Stepwise mutation of a minibinder against a Micromonospora VOC domain-containing protein

The target is a VOC domain-containing protein from Micromonospora.

Target sequence: MTISNAVTWFEIGTERPDEAQRFYGDLFGWRFTEEGTGETSYRTTEGAGAGIGGAIRGTAGTGPNYAIFYVQVTDVAETCRRAEAAGGKVVVPVKTNPNGLTLAHLLDPAGNHVGVFAPPPAGA

Starting binder sequence: MTRDEFEAQQRAFIRSLRAEFPGADGELVRRYERAFERVLAGDFTDRGRIALAFYANHLWDVAERLNR

This is the structural model for those sequences.
């Protein structure tokens, strides 16, 4: 009912996911569900439970560290076209994962990094 | 989405992963299977399914890198 164009996920990409998990856990009390250990782990959290959920994504040193939010949209490709028309830039092209998740990454006109996604459709 | 539809979606994803990356580490697949089973067995929330969807995307990226 209330999910279109809302921030509903965040992601912290890091080459040191163990350190990040300790940092956010000690500082804010976040608890994580670990989907493996090491540099390629994906560790999800509800944060402190009052906000959105997100994850620490182990990058294994591929690319810079980041902390971004994802805006949930109904049509990622359309959102990307509108973003470029408004002065933004698509930096990770629209991709639909085989599980049905579609996502892309944008820069706003000032260069701030943001994600957009649509969840897997029901019944697909 | 029903739990049955969700389970079918996850098994189709795993088949796609194995077809595209036949050398994919069996440990990665087993960890993913445990994750989706937790979502099935739990409250079956939208947030839980979103978390799993992002994990699946991450797993695909890991598989691509390891099979270069």
């Amino acid at each position: 009912m209330t999910i279109s164009n809302a921030v509903t996920w965040f992601e912290i990409g890091t080459e040191r996911p163990d350190e990040a998990q300790r940092f956010y856990g000690d500082l804010f009390g976040w608890r994580f569900t670990e989907e493996g250990t090491g540099e390629t782990s994906y560790r999800t959290t509800e944060g402190a439970g009052a906000g959105i959920g997100g994850a620490i994504r182990g990058t294994a040193g591929t690319g810079p560290n980041y902390a971004i939010f994802y805006v949930q949209v109904t049509d990622v490709a359309e959102t990307c076209r509108r973003a470029e028309a408004a002065g933004g830039k698509v930096v990770v092209p629209v991709k639909t994962n085989p599980n049905g998740l579609t996502l892309a990454h944008l820069l706003d006109p000032a260069g701030n990094h943001v994600g957009v996604f649509a969840p897997p459709p029901a019944g697909a | 989405m029903t739990r049955d539809e969700f389970e079918a979606q996850q098994r189709a994803f795993i088949r796609s992963l194995r077809a595209e990356f036949p050398g994919a580490d069996g440990e990665l697949v087993r960890r993913y299977e445990r994750a989706f089973e937790r979502v099935l067995a739990g409250d079956f929330t939208d947030r839980g399914r979103i978390a799993l969807a992002f994990y699946a995307n991450h797993l695909w990226d890991v598989a691509e890198r390891l099979n270069r």

All structures here are computed, and every gain, loss or preservation of binding is a prediction rather than a measurement.

Step 1. The binder receives p.Ser16Ala in helix 1, where serine only grazes the target's loop residue Pro98. The mutant outperforms the starting design in silico and becomes the template for further mutation. Alanine grazes Pro98 too, while binder Arg47 gains packing against target Ile52. Alanine's preference for helices may matter more than any direct contact.

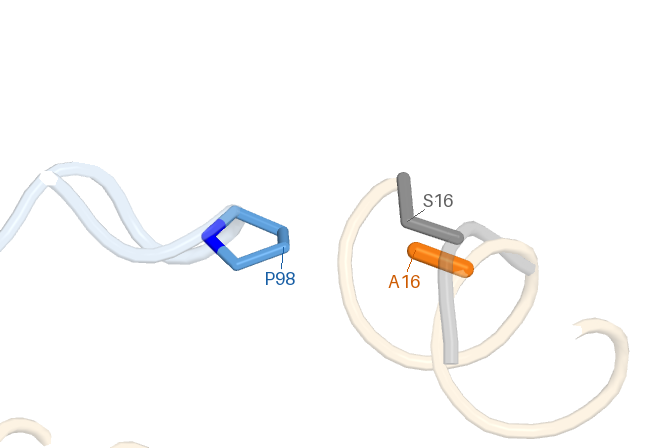
Binder mutation p.Ser16Ala beside target Pro98, with the old side chain gray, the new one orange and target residues blue. In every panel, a dashed line is a polar contact in that particular model; only those that persist from model to model count as bonds in the text.

Step 2. In p.Glu5Asp + p.Tyr55Glu, Glu5 of helix 1 starts against target Gly123, while Tyr55 of helix 3 lies on target Glu35, Gly36 and Tyr42. This pair underperforms in silico. Asp5 scarcely reaches Gly123, and Glu55 touches target Tyr42 and Thr44 but leaves Glu35 and Gly36. Trading a broad ring for an acid near an acidic strand is the likelier cost.

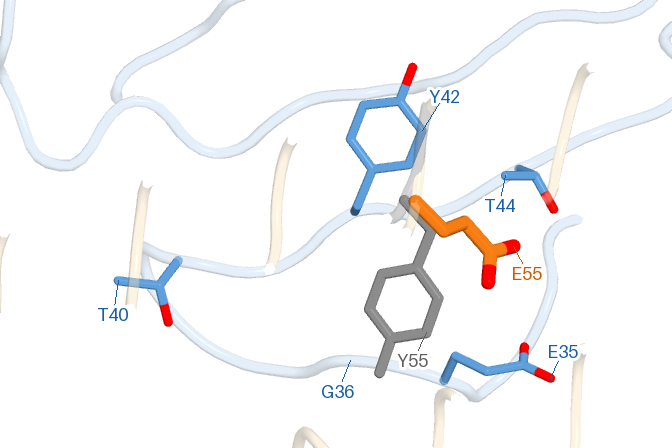
p.Tyr55Glu with target Glu35, Gly36, Thr40, Tyr42 and Thr44.

Step 3. Next comes p.Leu28Glu + p.Asp46Pro. Leu28, in helix 2, rests on target Thr40, and Asp46 has no steady target contact. In silico the combination outperforms the template and replaces it. Glu28 still meets Thr40, now joined by binder Phe21, and binder Trp60 reaches target Asn97. Pro46 makes no lasting contact but may steady the start of helix 3; the two contributions cannot be separated.

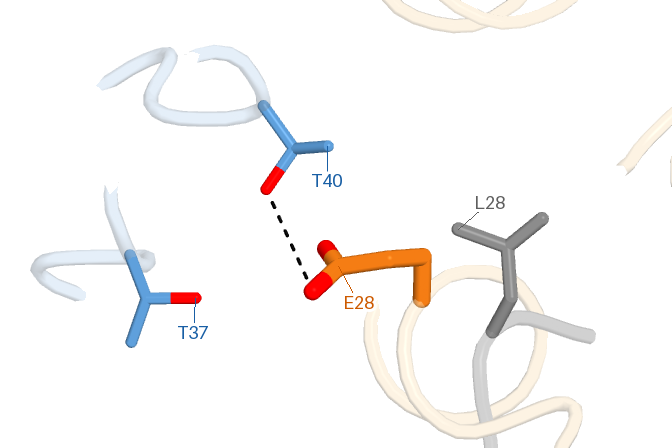
p.Leu28Glu near target Thr37 and Thr40.

Step 4. The mutation p.Asn57Asp alters a helix 3 residue that hydrogen-bonds to target Asn97 and leans on Leu101. It underperforms the template in silico. Aspartate gains a salt bridge to target Lys95, but its backbone bond to Asn97 disappears and its charge sits against target Leu101 and Leu103. Partly burying that charge probably costs more than the bridge returns.

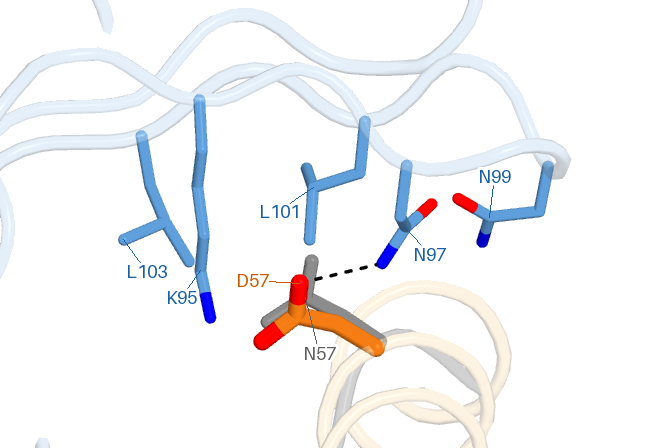
p.Asn57Asp among target Lys95, Asn97, Asn99, Leu101 and Leu103.

Step 5. With p.Tyr55Lys, a flexible cation replaces the ring lying against target Tyr42. The result underperforms in silico. Lysine bonds to the Tyr42 backbone and touches target Thr44, while binder Phe21 and Glu28 lose target Thr40. Since neither charge has helped at position 55, the ring itself seems to matter.

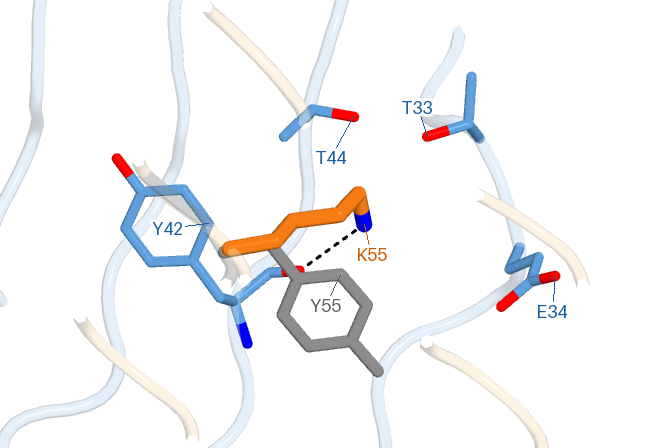
p.Tyr55Lys with target Thr33, Glu34, Tyr42 and Thr44.

Step 6. Two acids become amides in p.Glu28Gln + p.Asp61Asn. Glu28 touches target Thr40, and Asp61, in helix 3, forms a salt bridge with target Lys95 and a hydrogen bond with Asn97. The double mutant underperforms in silico. Gln28 loses steady contact, and Asn61 hydrogen-bonds to both partners without the charge pairing. Either loss could be responsible.

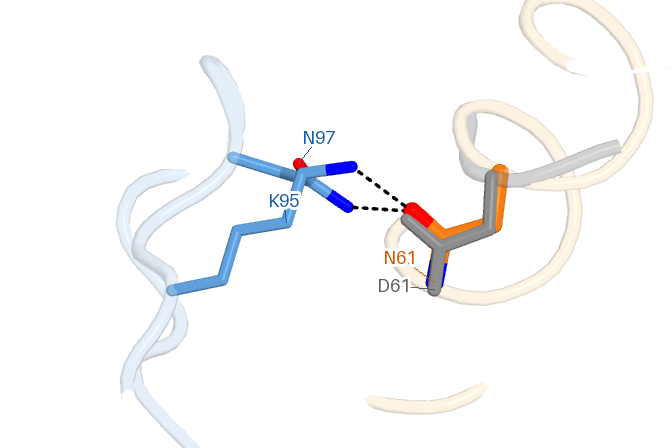
p.Asp61Asn facing target Lys95 and Asn97.

Step 7. In p.Arg31Asn + p.Ala56Tyr, the helix 2 arginine only brushes target Glu34, Gly36 and Thr37, and the helix 3 alanine sits against target Asn99. This variant roughly matches the template in silico and is not kept. Asn31 bonds to the backbone of target Glu35, and Tyr56 stays on Asn99. Contacts lost by binder Met1, Phe13 and Phe21 may offset the gains.

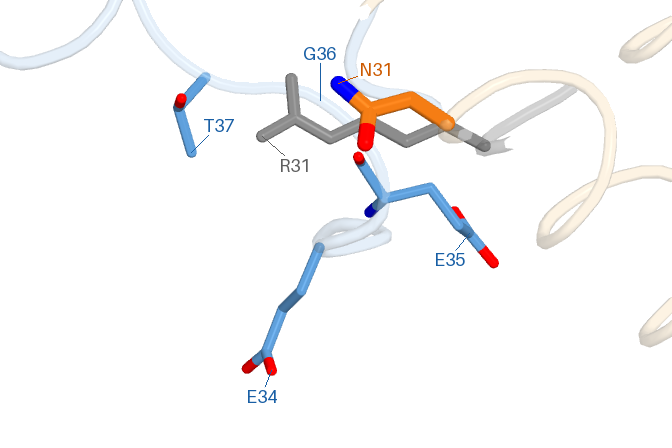
p.Arg31Asn beside target Glu34, Glu35, Gly36 and Thr37.

Step 8. The pair p.Tyr55Leu + p.Asp61Asn changes the ring on target Tyr42 and the acid bound to target Lys95 and Asn97. In silico, it underperforms. Leucine still touches Tyr42, but Asn61 keeps only a hydrogen bond to Lys95, and binder His58 loses its bonds to target Ser41 and Arg57. The missing ring, the missing charge or both may be to blame.

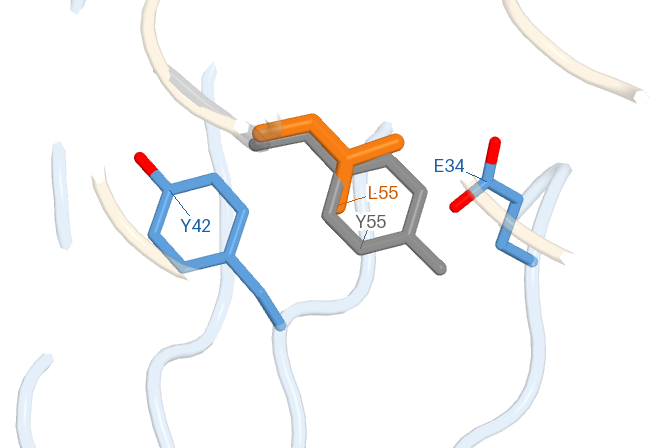
p.Tyr55Leu with target Glu34 and Tyr42.

Step 9. Now p.Arg34Tyr + p.Phe54Trp is tried. Binder Arg34, in helix 2, pairs with target Glu34, while Phe54, in helix 3, nestles among target Trp9, Tyr42, Tyr70, Leu101, Leu103 and Phe117. The mutant underperforms in silico by a wide margin. Tyr34 gives up the salt bridge and finds no steady partner. Trp54 keeps the same neighbours, but its larger ring may crowd this hydrophobic pocket.

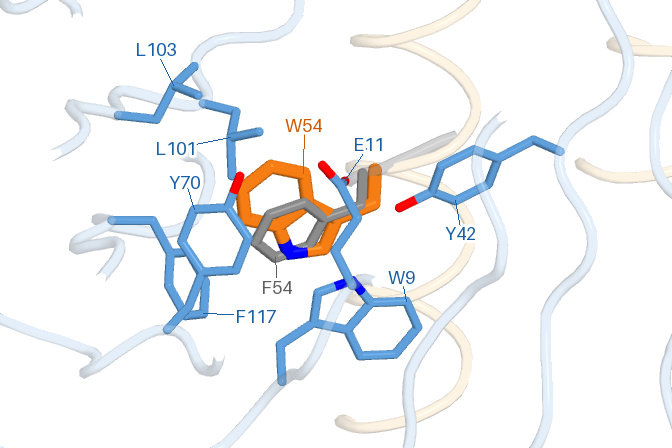
p.Phe54Trp among target Trp9, Tyr42, Tyr70, Leu101, Leu103 and Phe117.

Step 10. The mutation p.Asn57Gln lengthens the amide that meets target Asn97 and Leu101. It performs on a par with the template in silico, so asparagine stays. Glutamine keeps a hydrogen bond to Asn97 and extends to target Lys95 and Leu103, although binder Glu64 loses its bridge to Lys95. Set beside step 4, this suggests that neutrality matters more here than length.

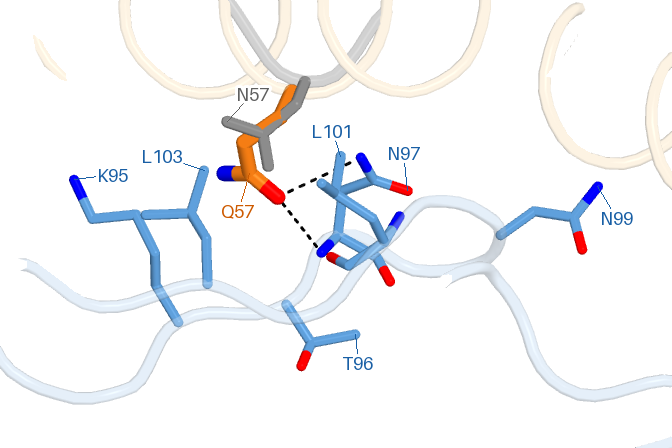
p.Asn57Gln near target Lys95, Asn97, Leu101 and Leu103.

Step 11. Helix 3 takes p.Ala56Glu + p.His58Arg. Ala56 touches target Asn99; His58 lies against target Thr40, Tyr42 and Arg57, hydrogen-bonding to Arg57 and the backbone of Glu39 and Ser41. The pair underperforms heavily in silico. Glu56 bonds to Asn99 and Arg58 keeps the backbone bonds, but Arg58 now brings a positive charge close to target Arg57. Repulsion is a plausible cause, though it is not tested alone.

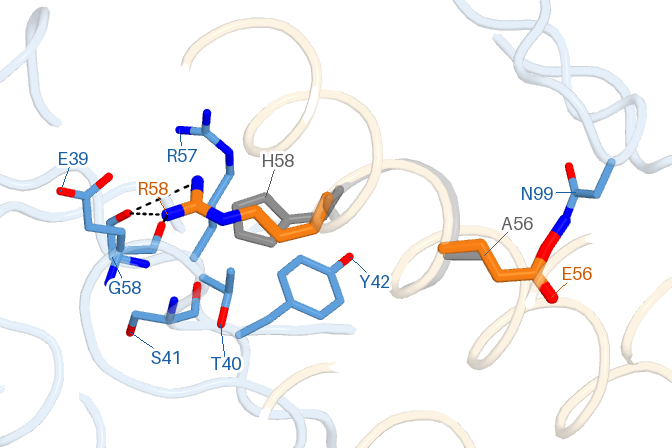
p.Ala56Glu + p.His58Arg with target Glu39, Thr40, Ser41, Tyr42, Arg57 and Asn99.

Step 12. The mutations p.Ala19Arg + p.Phe36Arg fall in helices 1 and 2, at positions without steady target contact. In silico the variant is about level with the template, which is retained. Neither arginine engages the target, which probably explains the indifference.

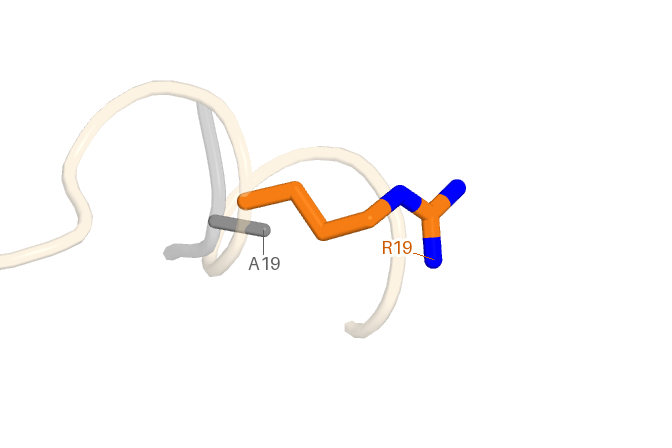
p.Ala19Arg, with no target residue near enough to draw.

Step 13. On its own, p.Arg31Ala trims the side chain that skims target Glu34, Gly36 and Thr37. Performance in silico is essentially unchanged, and arginine stays. Alanine merely brushes target Glu35 and Gly36, so the long side chain appears dispensable in this template.

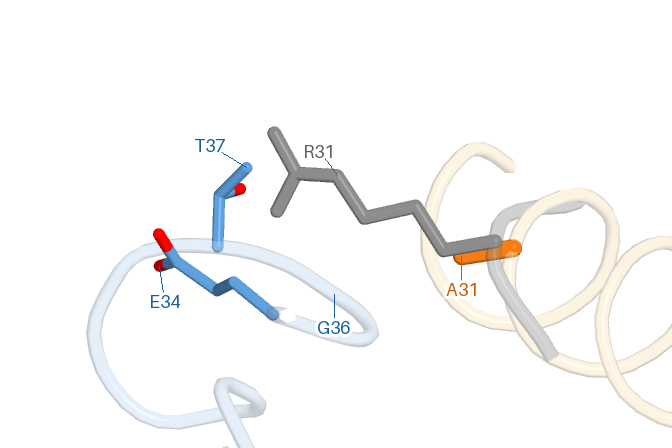
p.Arg31Ala beside target Glu34, Gly36 and Thr37.

Step 14. Both residues shrink in p.Phe36Ala + p.Ala56Gly. Phe36 has no lasting target contact, and Ala56 rests on target Asn99. The variant outperforms the template in silico and is carried forward. Ala36 remains out of contact and Gly56 hardly touches Asn99, while binder Asn57 packs against target Asn97 and binder Arg31 bonds to the backbone of target Glu34. Less bulk may let the helices settle closer, though neither mutation can be credited alone.

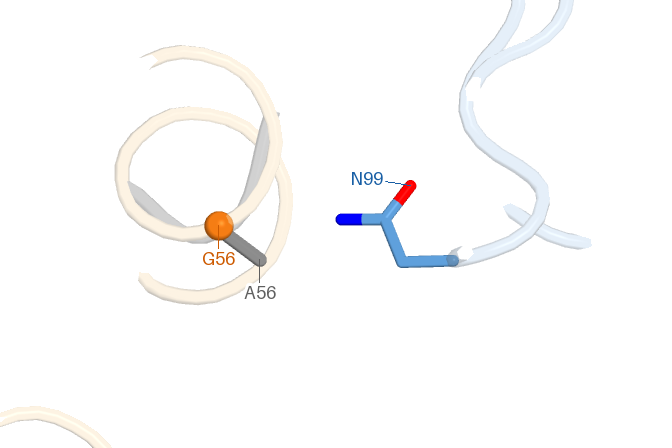
p.Ala56Gly next to target Asn99.

Step 15. In p.Ala35Glu + p.Tyr55Leu, the helix 2 alanine grazes target Glu35, while Tyr55 bonds to that residue's backbone and covers target Glu35, Gly36 and Tyr42. This combination underperforms in silico. Leu55 retains only Tyr42, the new glutamate just brushes target Thr33, and binder Arg38 loses its bridge to target Glu35. Leucine seems to lack tyrosine's reach, and the added acid may disturb the nearby charge pairing.

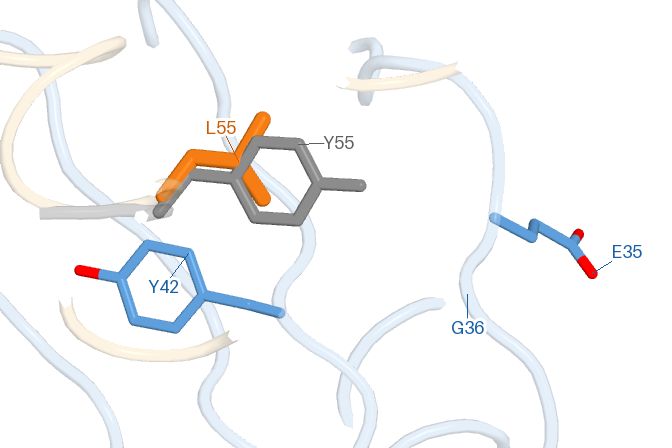
p.Tyr55Leu with target Glu35, Gly36 and Tyr42.

Step 16. The next pair is p.Ala8Arg + p.Val62Thr. Ala8, in helix 1, has no steady partner, and Val62, in helix 3, sits against target Glu39 and Thr40. Outperforming the template in silico, this variant takes its place. Arg8 stays free of steady contact, Thr62 keeps valine's partners, and binder Glu28 gains hydrogen bonds to target Thr37. Threonine may suit this polar loop better, although Arg8 could contribute indirectly.

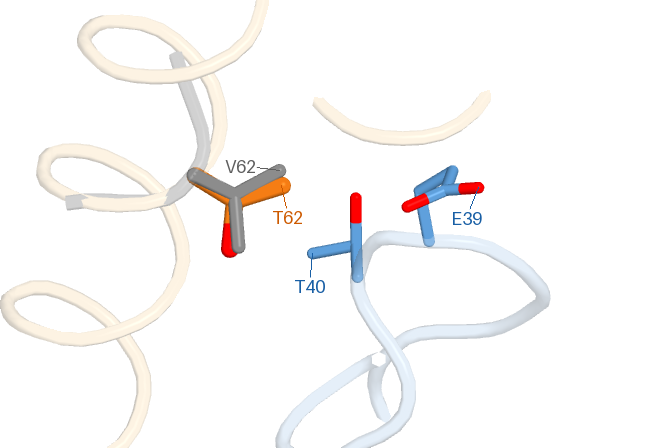
p.Val62Thr against target Glu39 and Thr40.

Step 17. In p.Phe54Ile + p.Asp61Met, Phe54 starts among target Trp9, Tyr70, Leu101, Leu103 and Phe117, and Asp61 is paired with target Lys95. The mutant underperforms severely in silico. Ile54 reaches only Trp9 and Phe117, and Met61 forms no bridge, just skimming target Asn97. An underfilled pocket and a lost charge pair probably both contribute.

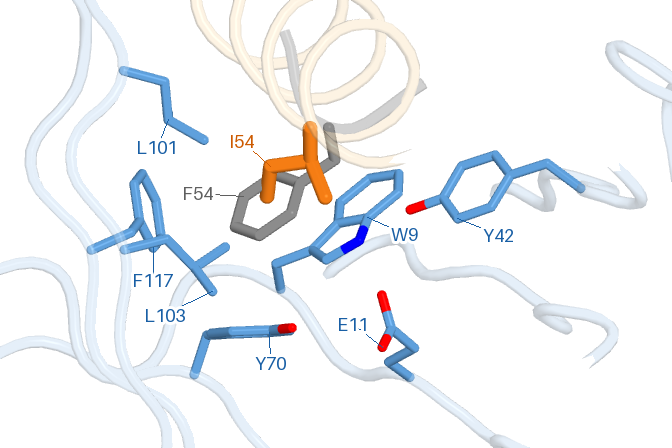
p.Phe54Ile among target Trp9, Tyr42, Tyr70, Leu101, Leu103 and Phe117.

The best design is the template from step 16, which far outperforms the start in silico and has a confidently predicted interface. It carries p.Ala8Arg + p.Ser16Ala + p.Leu28Glu + p.Phe36Ala + p.Asp46Pro + p.Ala56Gly + p.Val62Thr.

Final binder sequence: MTRDEFERQQRAFIRALRAEFPGADGEEVRRYERAAERVLAGDFTPRGRIALAFYGNHLWDTAERLNR

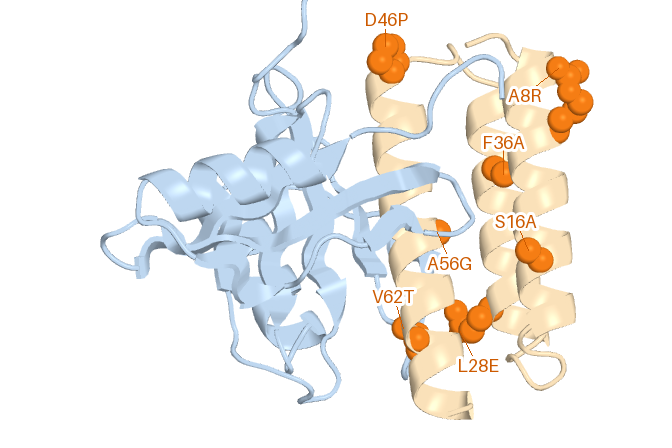
The final complex, with the target pale blue, the binder pale orange and side chains that differ from the start as orange spheres.

The predictions favor a binder whose helix 3 carries the interface. Phe54 fills the target's hydrophobic pocket, with binder Ile50 and Ala51 alongside on target Trp9. Tyr55 spans target Glu35, Gly36 and Tyr42, and His58 bonds to the backbone around target Thr40. Position 57 suits a neutral amide facing target Asn97, and position 61 an acid facing target Lys95. At the edges, the favored designs have glycine at 56 and polar Glu28 and Thr62 against the target's Thr37 to Thr40 loop, though each arrived with a second mutation.

The clearest things to avoid are an acid at binder position 57 and the loss of tyrosine at 55. Evidence from paired mutations also argues against resizing Phe54, placing arginine at 58 beside target Arg57, or neutralizing Asp61. An added salt bridge or hydrogen bond does not by itself ensure better predicted binding.